# Mutations in an antibody Fv modelled against PurS

The target is phosphoribosylformylglycinamidine synthase subunit PurS from Chitinophagaceae.

Target sequence: MTYTVQVKVMPLKELLDPQGKAVMGGLQNLGLGNIQDVRVGKNITLQVEANTPDQAKAIAEEASKKLLANPVMEYFEVVIS

Starting Fv, with VH and VL each numbered sequentially: VH: QVQLVQSGAEVKKPGSSVKVSCKASGGSLSDYYISWVRQAPGQGLEWMGWISPYDGKTNYAQKFQGRVIITADESSNTAYMELNSLKSEDTAVYYCAKIDLGNGSIFGHDETLALDIWGQGTMVTVSS VL: DIVLTQTPLSLPVSLGDQASISCRSSQSLDDGPGNIYLHWYLQKPGQSPKLLIYKVSNRDSGVPDRFSGSGSGTDFTLKISRVEAEDLGVYFCSQVQRSLRTTFGAGTKLELK

Folding the sequences together gives this model.
Amino acid sequence: MTYTVQVKVMPLKELLDPQGKAVMGGLQNLGLGNIQDVRVGKNITLQVEANTPDQAKAIAEEASKKLLANPVMEYFEVVIS
Amino acid sequence: QVQLVQSGAEVKKPGSSVKVSCKASGGSLSDYYISWVRQAPGQGLEWMGWISPYDGKTNYAQKFQGRVIITADESSNTAYMELNSLKSEDTAVYYCAKIDLGNGSIFGHDETLALDIWGQGTMVTVSS
Amino acid sequence: DIVLTQTPLSLPVSLGDQASISCRSSQSLDDGPGNIYLHWYLQKPGQSPKLLIYKVSNRDSGVPDRFSGSGSGTDFTLKISRVEAEDLGVYFCSQVQRSLRTTFGAGTKLELK
Repeated sequence: MTYTVQVKVMPLKELLDPQGKAVMGGLQNLGLGNIQDVRVGKNITLQVEANTPDQAKAIAEEASKKLLANPVMEYFEVVIS
Repeated sequence: QVQLVQSGAEVKKPGSSVKVSCKASGGSLSDYYISWVRQAPGQGLEWMGWISPYDGKTNYAQKFQGRVIITADESSNTAYMELNSLKSEDTAVYYCAKIDLGNGSIFGHDETLALDIWGQGTMVTVSS
Repeated sequence: DIVLTQTPLSLPVSLGDQASISCRSSQSLDDGPGNIYLHWYLQKPGQSPKLLIYKVSNRDSGVPDRFSGSGSGTDFTLKISRVEAEDLGVYFCSQVQRSLRTTFGAGTKLELK
């Protein structure tokens, strides 16, 4: 059975996000100064063949650890839609 | 090209504090993490911590937690390292250095995270 | 924190020799999407350290091709194919782990016999 799995990848909360900083500066230049912080991540959609939702989640977690997230700078969350 | 210029040598007594400055030129300090690394005479390199000058977030090596305070002043483009309760074993050259964050990639890993630009070093001597 | 052990601590050479320096980590650095943040620095006498090799095997700009880095897991090596006078100094390996926490090896002094 094929499951749709979402993997959210974000910069570690204690680390500077250069892309978020650049986006925040752009928004402030457009007059949106009420925005106090911007953090930019990726949402990665997987189609996973598995027998159960829990198995699909485990496969996506393995993929995240091996490829989709850089553990030095990022964290991930796996969500089954 | 970013350059890091540090304050001059200091002689301190045990129990006092030292504050070393690290001024960036050729770029905005707020774009970089600044690490502090020390080297006792004839010894190796010892990482003390880093700061993000943009938002003031810091991370300290456990050995220095509670004694080191790393700060930054965006208006002067300068980072600072303050080490308190000095002992003779704190005699060392103190370096600031920039962490290379790369250009950002969605899946590629173009960041090196190496210390690619170093200050000239500041000798701090602790003697009675 | 991850401990880096360099061997030898002192490496006497003649100019033109091949030199090899080892860096061993207390736990595997091969962790996740293939990025190993293992770096080499050279500190010449009276100077600040300078980046030489980043991410195991990549030479920094201006570094001659006689320098090469290799390794994986816990074992890493810096080689100099033909030592020149400007190569003398202390070589440090370094690693960067989660949250950009950094450690250094103790250093290897490359010096003339």

All structures and binding outcomes here are computed predictions, with no affinity measurements to support them.

## Round 1: VH L101Y

Replacing leucine with tyrosine at VH 101, in CDR-H3, is expected to help relative to the starting design. The leucine only grazes target L16 and P18, where a loop leads into a helix. The tyrosine packs against both, reaches target M73 and forms a hydrogen bond with the backbone of target L16.

The larger ring probably covers nonpolar surface that leucine leaves open, and the hydrogen bond may help seat it there. The design carrying VH L101Y becomes the running best.

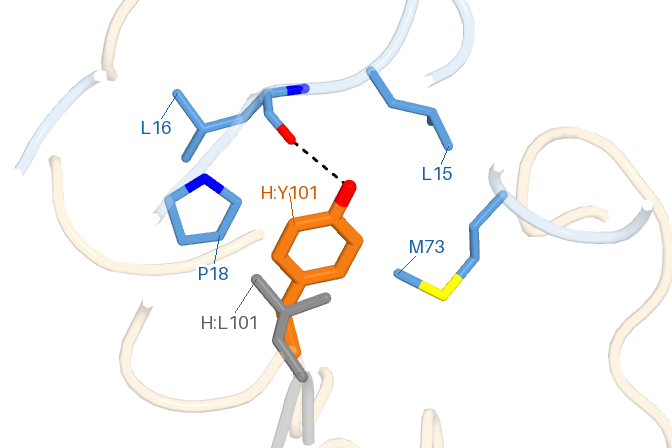
VH L101Y beside target L15, L16, P18 and M73, with the old side chain in gray, the new one in orange and target residues in blue. Throughout, dashed lines are the polar contacts of just the one model drawn; the discussion ignores those that don't recur across predictions.

## Round 2: VL D31S

With the CDR-L1 mutation VL D31S, predicted affinity rises. The aspartate makes only marginal contact with target K65 and P71, and forms no steady salt bridge with the lysine. The serine rests against target P71, a loop residue.

A carboxylate is costly to strip of water beside a nonpolar proline ring, so a small, neutral side chain plausibly fits this spot more easily. VL D31S joins the running best.

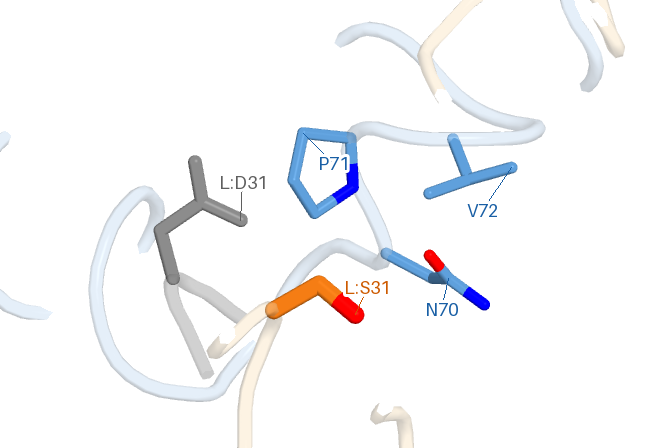
VL D31S with target N70, P71 and V72.

## Round 3: VL Y37N

VL Y37N, also in CDR-L1, is expected to hurt. The tyrosine both hydrogen-bonds to target N70 and packs against target V72. The shorter asparagine loses that bond and only brushes the valine.

Elsewhere, VL N35 gains a hydrogen bond to target N70, VH I106 meets target K42, and VH F107 meets target L67. These additions apparently cannot replace a side chain that serves polar and nonpolar neighbors in the same loop. The running best keeps VL Y37.

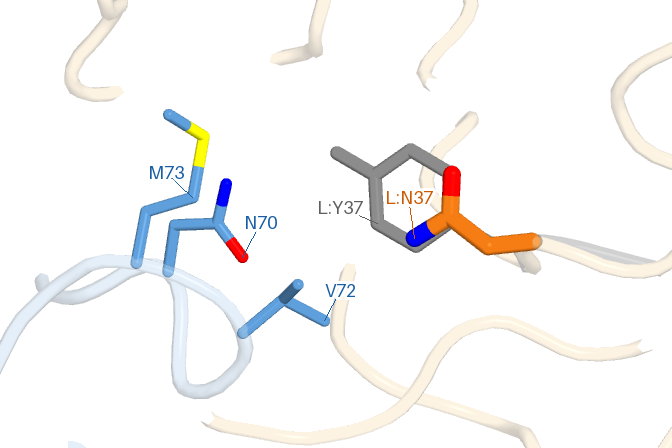
VL Y37N with target N70, V72 and M73.

## Round 4: VL S99L

Predicted affinity rises when VL S99L is introduced in CDR-L3. The serine hydrogen-bonds to target E14. The leucine gives up that bond and lies against target L12, E14 and L15, while its backbone retains the hydrogen bond to the backbone of target V72. VH K57 also exchanges a hydrogen bond to the target K13 backbone for contact with target L15, and VH Y101 loses its packing against target L16.

The two target leucines and the aliphatic part of the glutamate offer a nonpolar patch, and covering it seems to be worth more than a hydrogen bond that competes with water. VL S99L is carried forward.

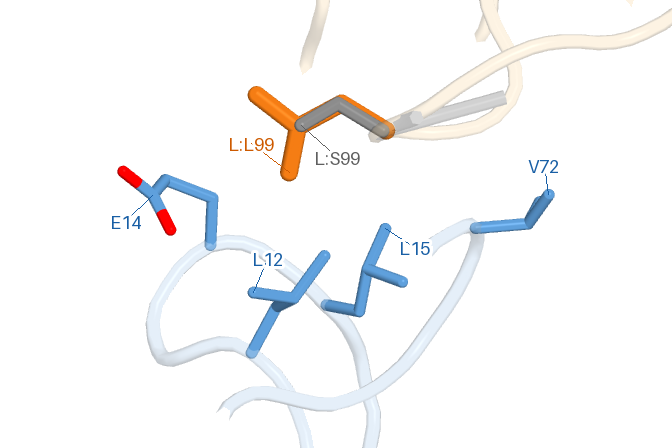
VL S99L with target L12, E14, L15 and V72.

## Round 5: VH S52A

The CDR-H2 mutation VH S52A leaves predicted affinity about level with the running best. The serine scarcely reaches target L16, whereas the alanine packs against it. VL N35 also picks up contact with target N70.

A methyl group suits a neighboring leucine, but the added nonpolar contact is probably too small to matter. The mutation is not retained.

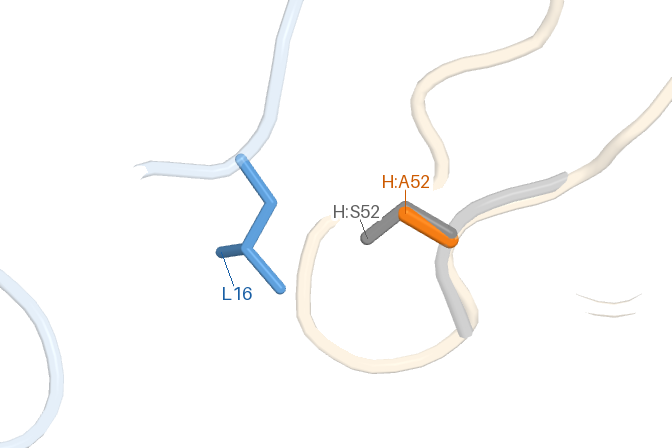
VH S52A beside target L16.

## Round 6: VH E111A

VH E111A, in CDR-H3, is expected neither to help nor to hurt appreciably. In the running best the glutamate lies against target M73, and the alanine has no lasting contact with the target. Along the same binder loop, VH I106 gains a backbone hydrogen bond to target Q19 and VH H109 settles against target P18.

Either the glutamate contributes little or the new contacts offset its loss, and this round cannot distinguish the two. VH E111 stays.

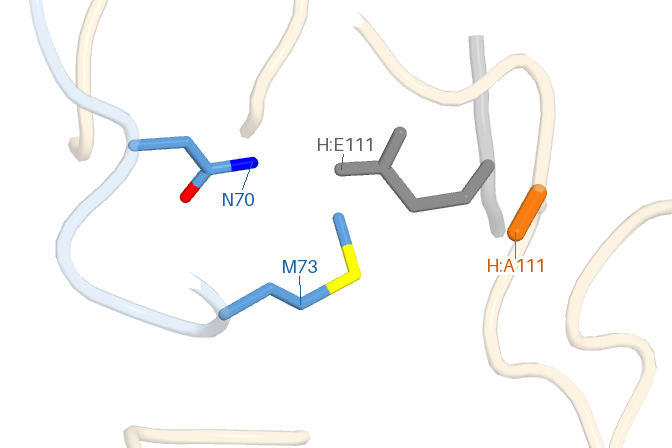
VH E111A with target N70 and M73.

## Round 7: VH G104N

Predicted affinity holds roughly steady with VH G104N in CDR-H3. The glycine has no consistent target partner, while the asparagine touches target P18 in the helix. The backbone hydrogen bond from VH I106 to target Q19 appears again.

A polar amide may gain little from resting on a proline ring. The running best keeps the glycine.

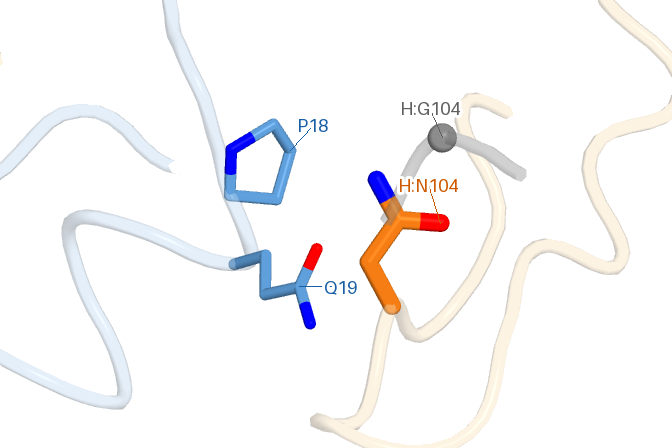
VH G104N with target P18 and Q19, the old binder superimposed on the new pose.

## Round 8: VH S105Q

At the next CDR-H3 position, VH S105Q makes little difference to predicted affinity. The serine does not engage the target steadily, and the glutamine variant forms a backbone hydrogen bond to target Q19.

Because this bond uses the binder's main chain, the longer side chain appears to add no interaction of its own. The mutation is set aside.

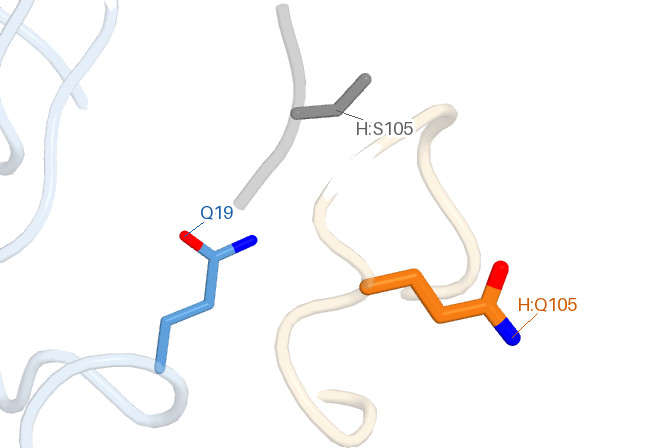
VH S105Q with target Q19, the old binder superimposed on the new pose.

## Round 9: VH Y54F

Removing a hydroxyl from CDR-H2 through VH Y54F leaves predicted affinity essentially unchanged. Both rings pack against target L16 and K21, and the phenylalanine also reaches target M24 in the helix. VL N35 gains contact with target N70.

The hydroxyl has no hydrogen-bond partner on the target and seems dispensable, while the methionine contact brings no evident benefit. VH Y54 remains in the running best.

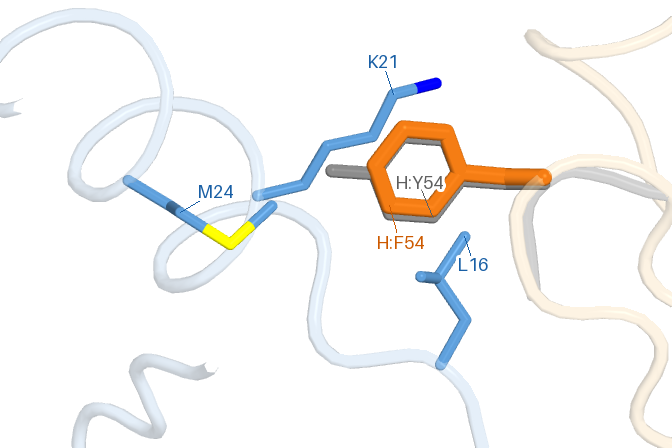
VH Y54F with target L16, K21 and M24.

## Round 10: VH S105H

VH S105H, in CDR-H3, is expected to be about neutral. Neither serine nor histidine holds a steady contact with the target, and the only addition is VL N35 against target N70.

Together with the glutamine variant, this suggests that the side chain at VH 105 has little role in the interface. The serine is kept.

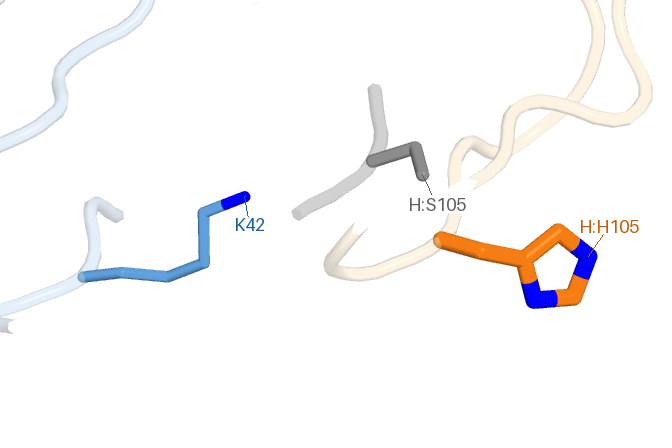
VH S105H with target K42.

## Round 11: VH Y54R

Predicted affinity hardly moves with VH Y54R in CDR-H2. The arginine loses the tyrosine's packing against target L16 and K21 and brings a positive charge close to that lysine. Meanwhile, VH K57 leaves target L15 and recovers its hydrogen bond to the target K13 backbone, VH Y101 regains packing against target L16, and the VH I106 backbone bonds to target Q19.

Lost packing and neighboring like charges would usually be unfavorable, so the other shifts may compensate. With phenylalanine also neutral, VH 54 looks tolerant of substitution. The running best is unchanged.

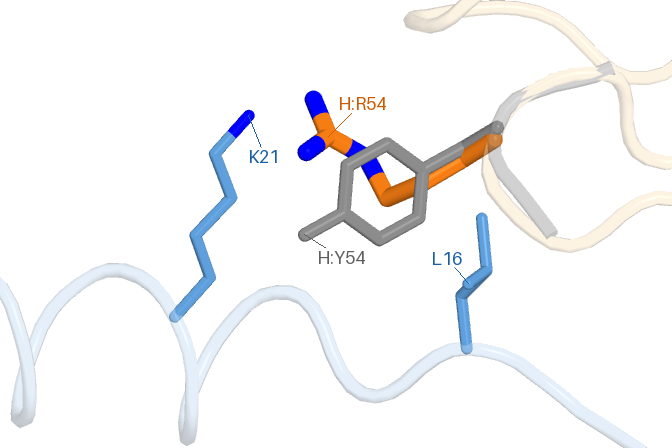
VH Y54R with target L16 and K21, the old binder superimposed on the new pose.

## Round 12: VH G102F

Adding a ring to CDR-H3 with VH G102F gives about the same predicted affinity as the running best. The glycine makes no stable contact, whereas the phenylalanine lies across target L16, P18 and K21. VH I106 also packs against target A22 and V23 and forms its backbone hydrogen bond to target Q19.

The contacts do not explain why this broader coverage of the helix brings no gain. One possibility is that replacing a flexible glycine strains the loop. The mutation is not carried forward.

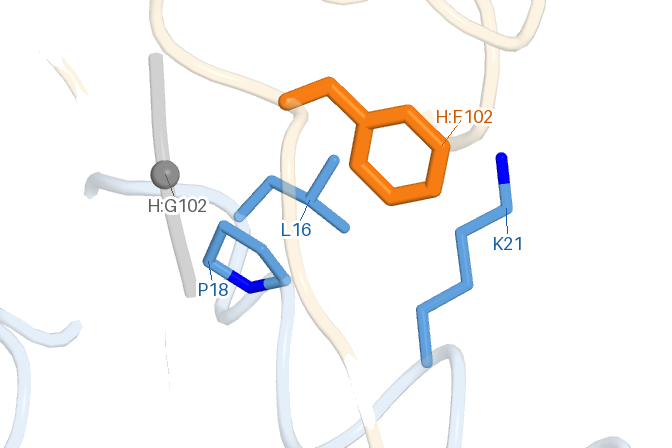
VH G102F with target L16, P18 and K21, the old binder superimposed on the new pose.

## Round 13: VH Y101R

With VH Y101R in CDR-H3, predicted affinity falls. In the current running best, the tyrosine's steady contact is with target P18, and the arginine preserves it. The visible loss is at VH Y33, which no longer packs against target L16.

A flexible, charged side chain probably suits this nonpolar surface less well than an aromatic ring, and may unsettle nearby packing. Tyrosine is thus favored over both leucine and arginine, and VH Y101 stays.

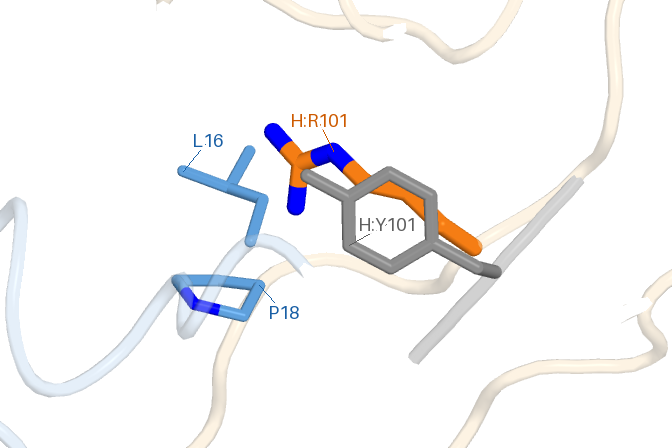
VH Y101R with target L16 and P18.

## Round 14: VL Q97V

No appreciable change in predicted affinity follows VL Q97V in CDR-L3. Glutamine and valine both just skim target V72, and VL N35 again gains contact with target N70.

Making a side chain hydrophobic seems to achieve little when it does not pack closely against the target. The running best retains VL Q97.

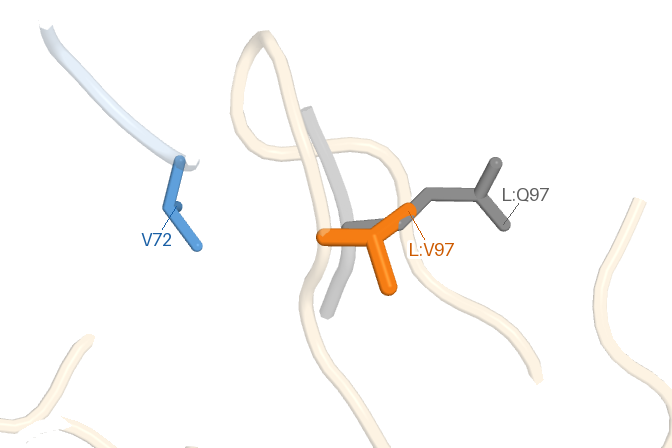
VL Q97V beside target V72.

## Round 15: VH Y33L

The CDR-H1 mutation VH Y33L is expected to help. The tyrosine packs against target L15 and L16 and hydrogen-bonds to the backbone of the latter, whereas the leucine only grazes target L16. In exchange, VH Y101 regains its packing against target L16, and VH I106 contacts target V23 and forms a backbone hydrogen bond to target Q19.

The tyrosines at VH 33 and VH 101 may compete for space around target L16, so that a smaller residue lets CDR-H3 settle more closely. This reading is tentative, since each gained contact also appears in a neutral round. VH Y33L enters the running best.

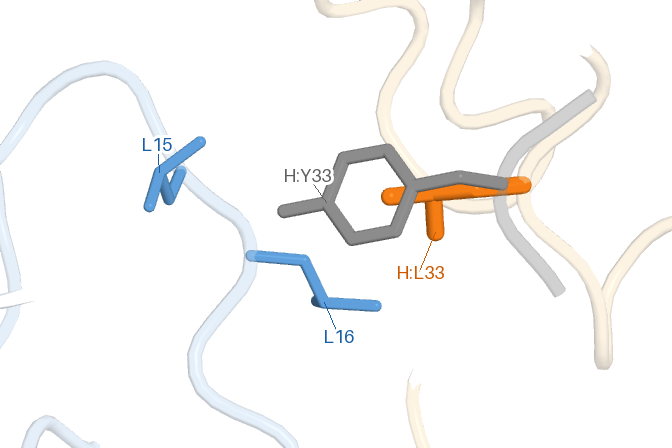
VH Y33L with target L15 and L16.

## The design with VH Y33L, VH L101Y, VL D31S and VL S99L

The best design overall combines these four mutations: VH: QVQLVQSGAEVKKPGSSVKVSCKASGGSLSDYLISWVRQAPGQGLEWMGWISPYDGKTNYAQKFQGRVIITADESSNTAYMELNSLKSEDTAVYYCAKIDYGNGSIFGHDETLALDIWGQGTMVTVSS VL: DIVLTQTPLSLPVSLGDQASISCRSSQSLDSGPGNIYLHWYLQKPGQSPKLLIYKVSNRDSGVPDRFSGSGSGTDFTLKISRVEAEDLGVYFCSQVQRLLRTTFGAGTKLELK

Its predicted affinity is far above that of the starting design, although confidence in the modelled interface is moderate.

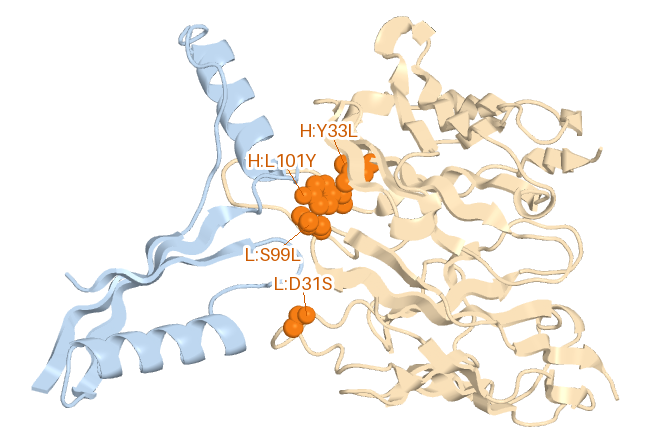
The whole final complex, with the target in pale blue, the binder in pale orange and the side chains of VH L33, VH Y101, VL S31 and VL L99 as orange spheres.

## What the predictions favor against PurS

The predictions favor uncharged side chains fitted to the nonpolar parts of two target segments, L12 to P18 and N70 to M73. On the first, VH 101 does best as tyrosine, which in the final model covers target L16 and P18 and hydrogen-bonds to the target backbone. Leucine is preferred to tyrosine at VH 33, possibly because it leaves room for that arrangement. Leucine at VL 99 covers target L12, E14 and L15 while its backbone bonds to target V72, linking the two segments.

On the second segment, the models prefer a small, neutral serine at VL 31 against target P71, and a tyrosine at VL 37 that reaches both target N70 and V72. Other contacts appear in both the starting and final models: the salt bridge from VH D31 to target K21, the packing of VH W50 and VL L100 against target L15, and the hydrogen bonds from VL R98 to the backbones of target P71 and E74. No round mutates these positions, so their contributions are untested.

The predictions argue against arginine at VH 101 and against shortening VL Y37 to asparagine. They are largely indifferent to the substitutions tried at VH 52, 54, 102, 104, 105 and 111 and at VL 97, even where these add contacts along the target helix. What they chiefly favor is well-fitted packing on the leucines, prolines and valine of the two target segments, with hydrogen bonds to the adjoining backbone preserved.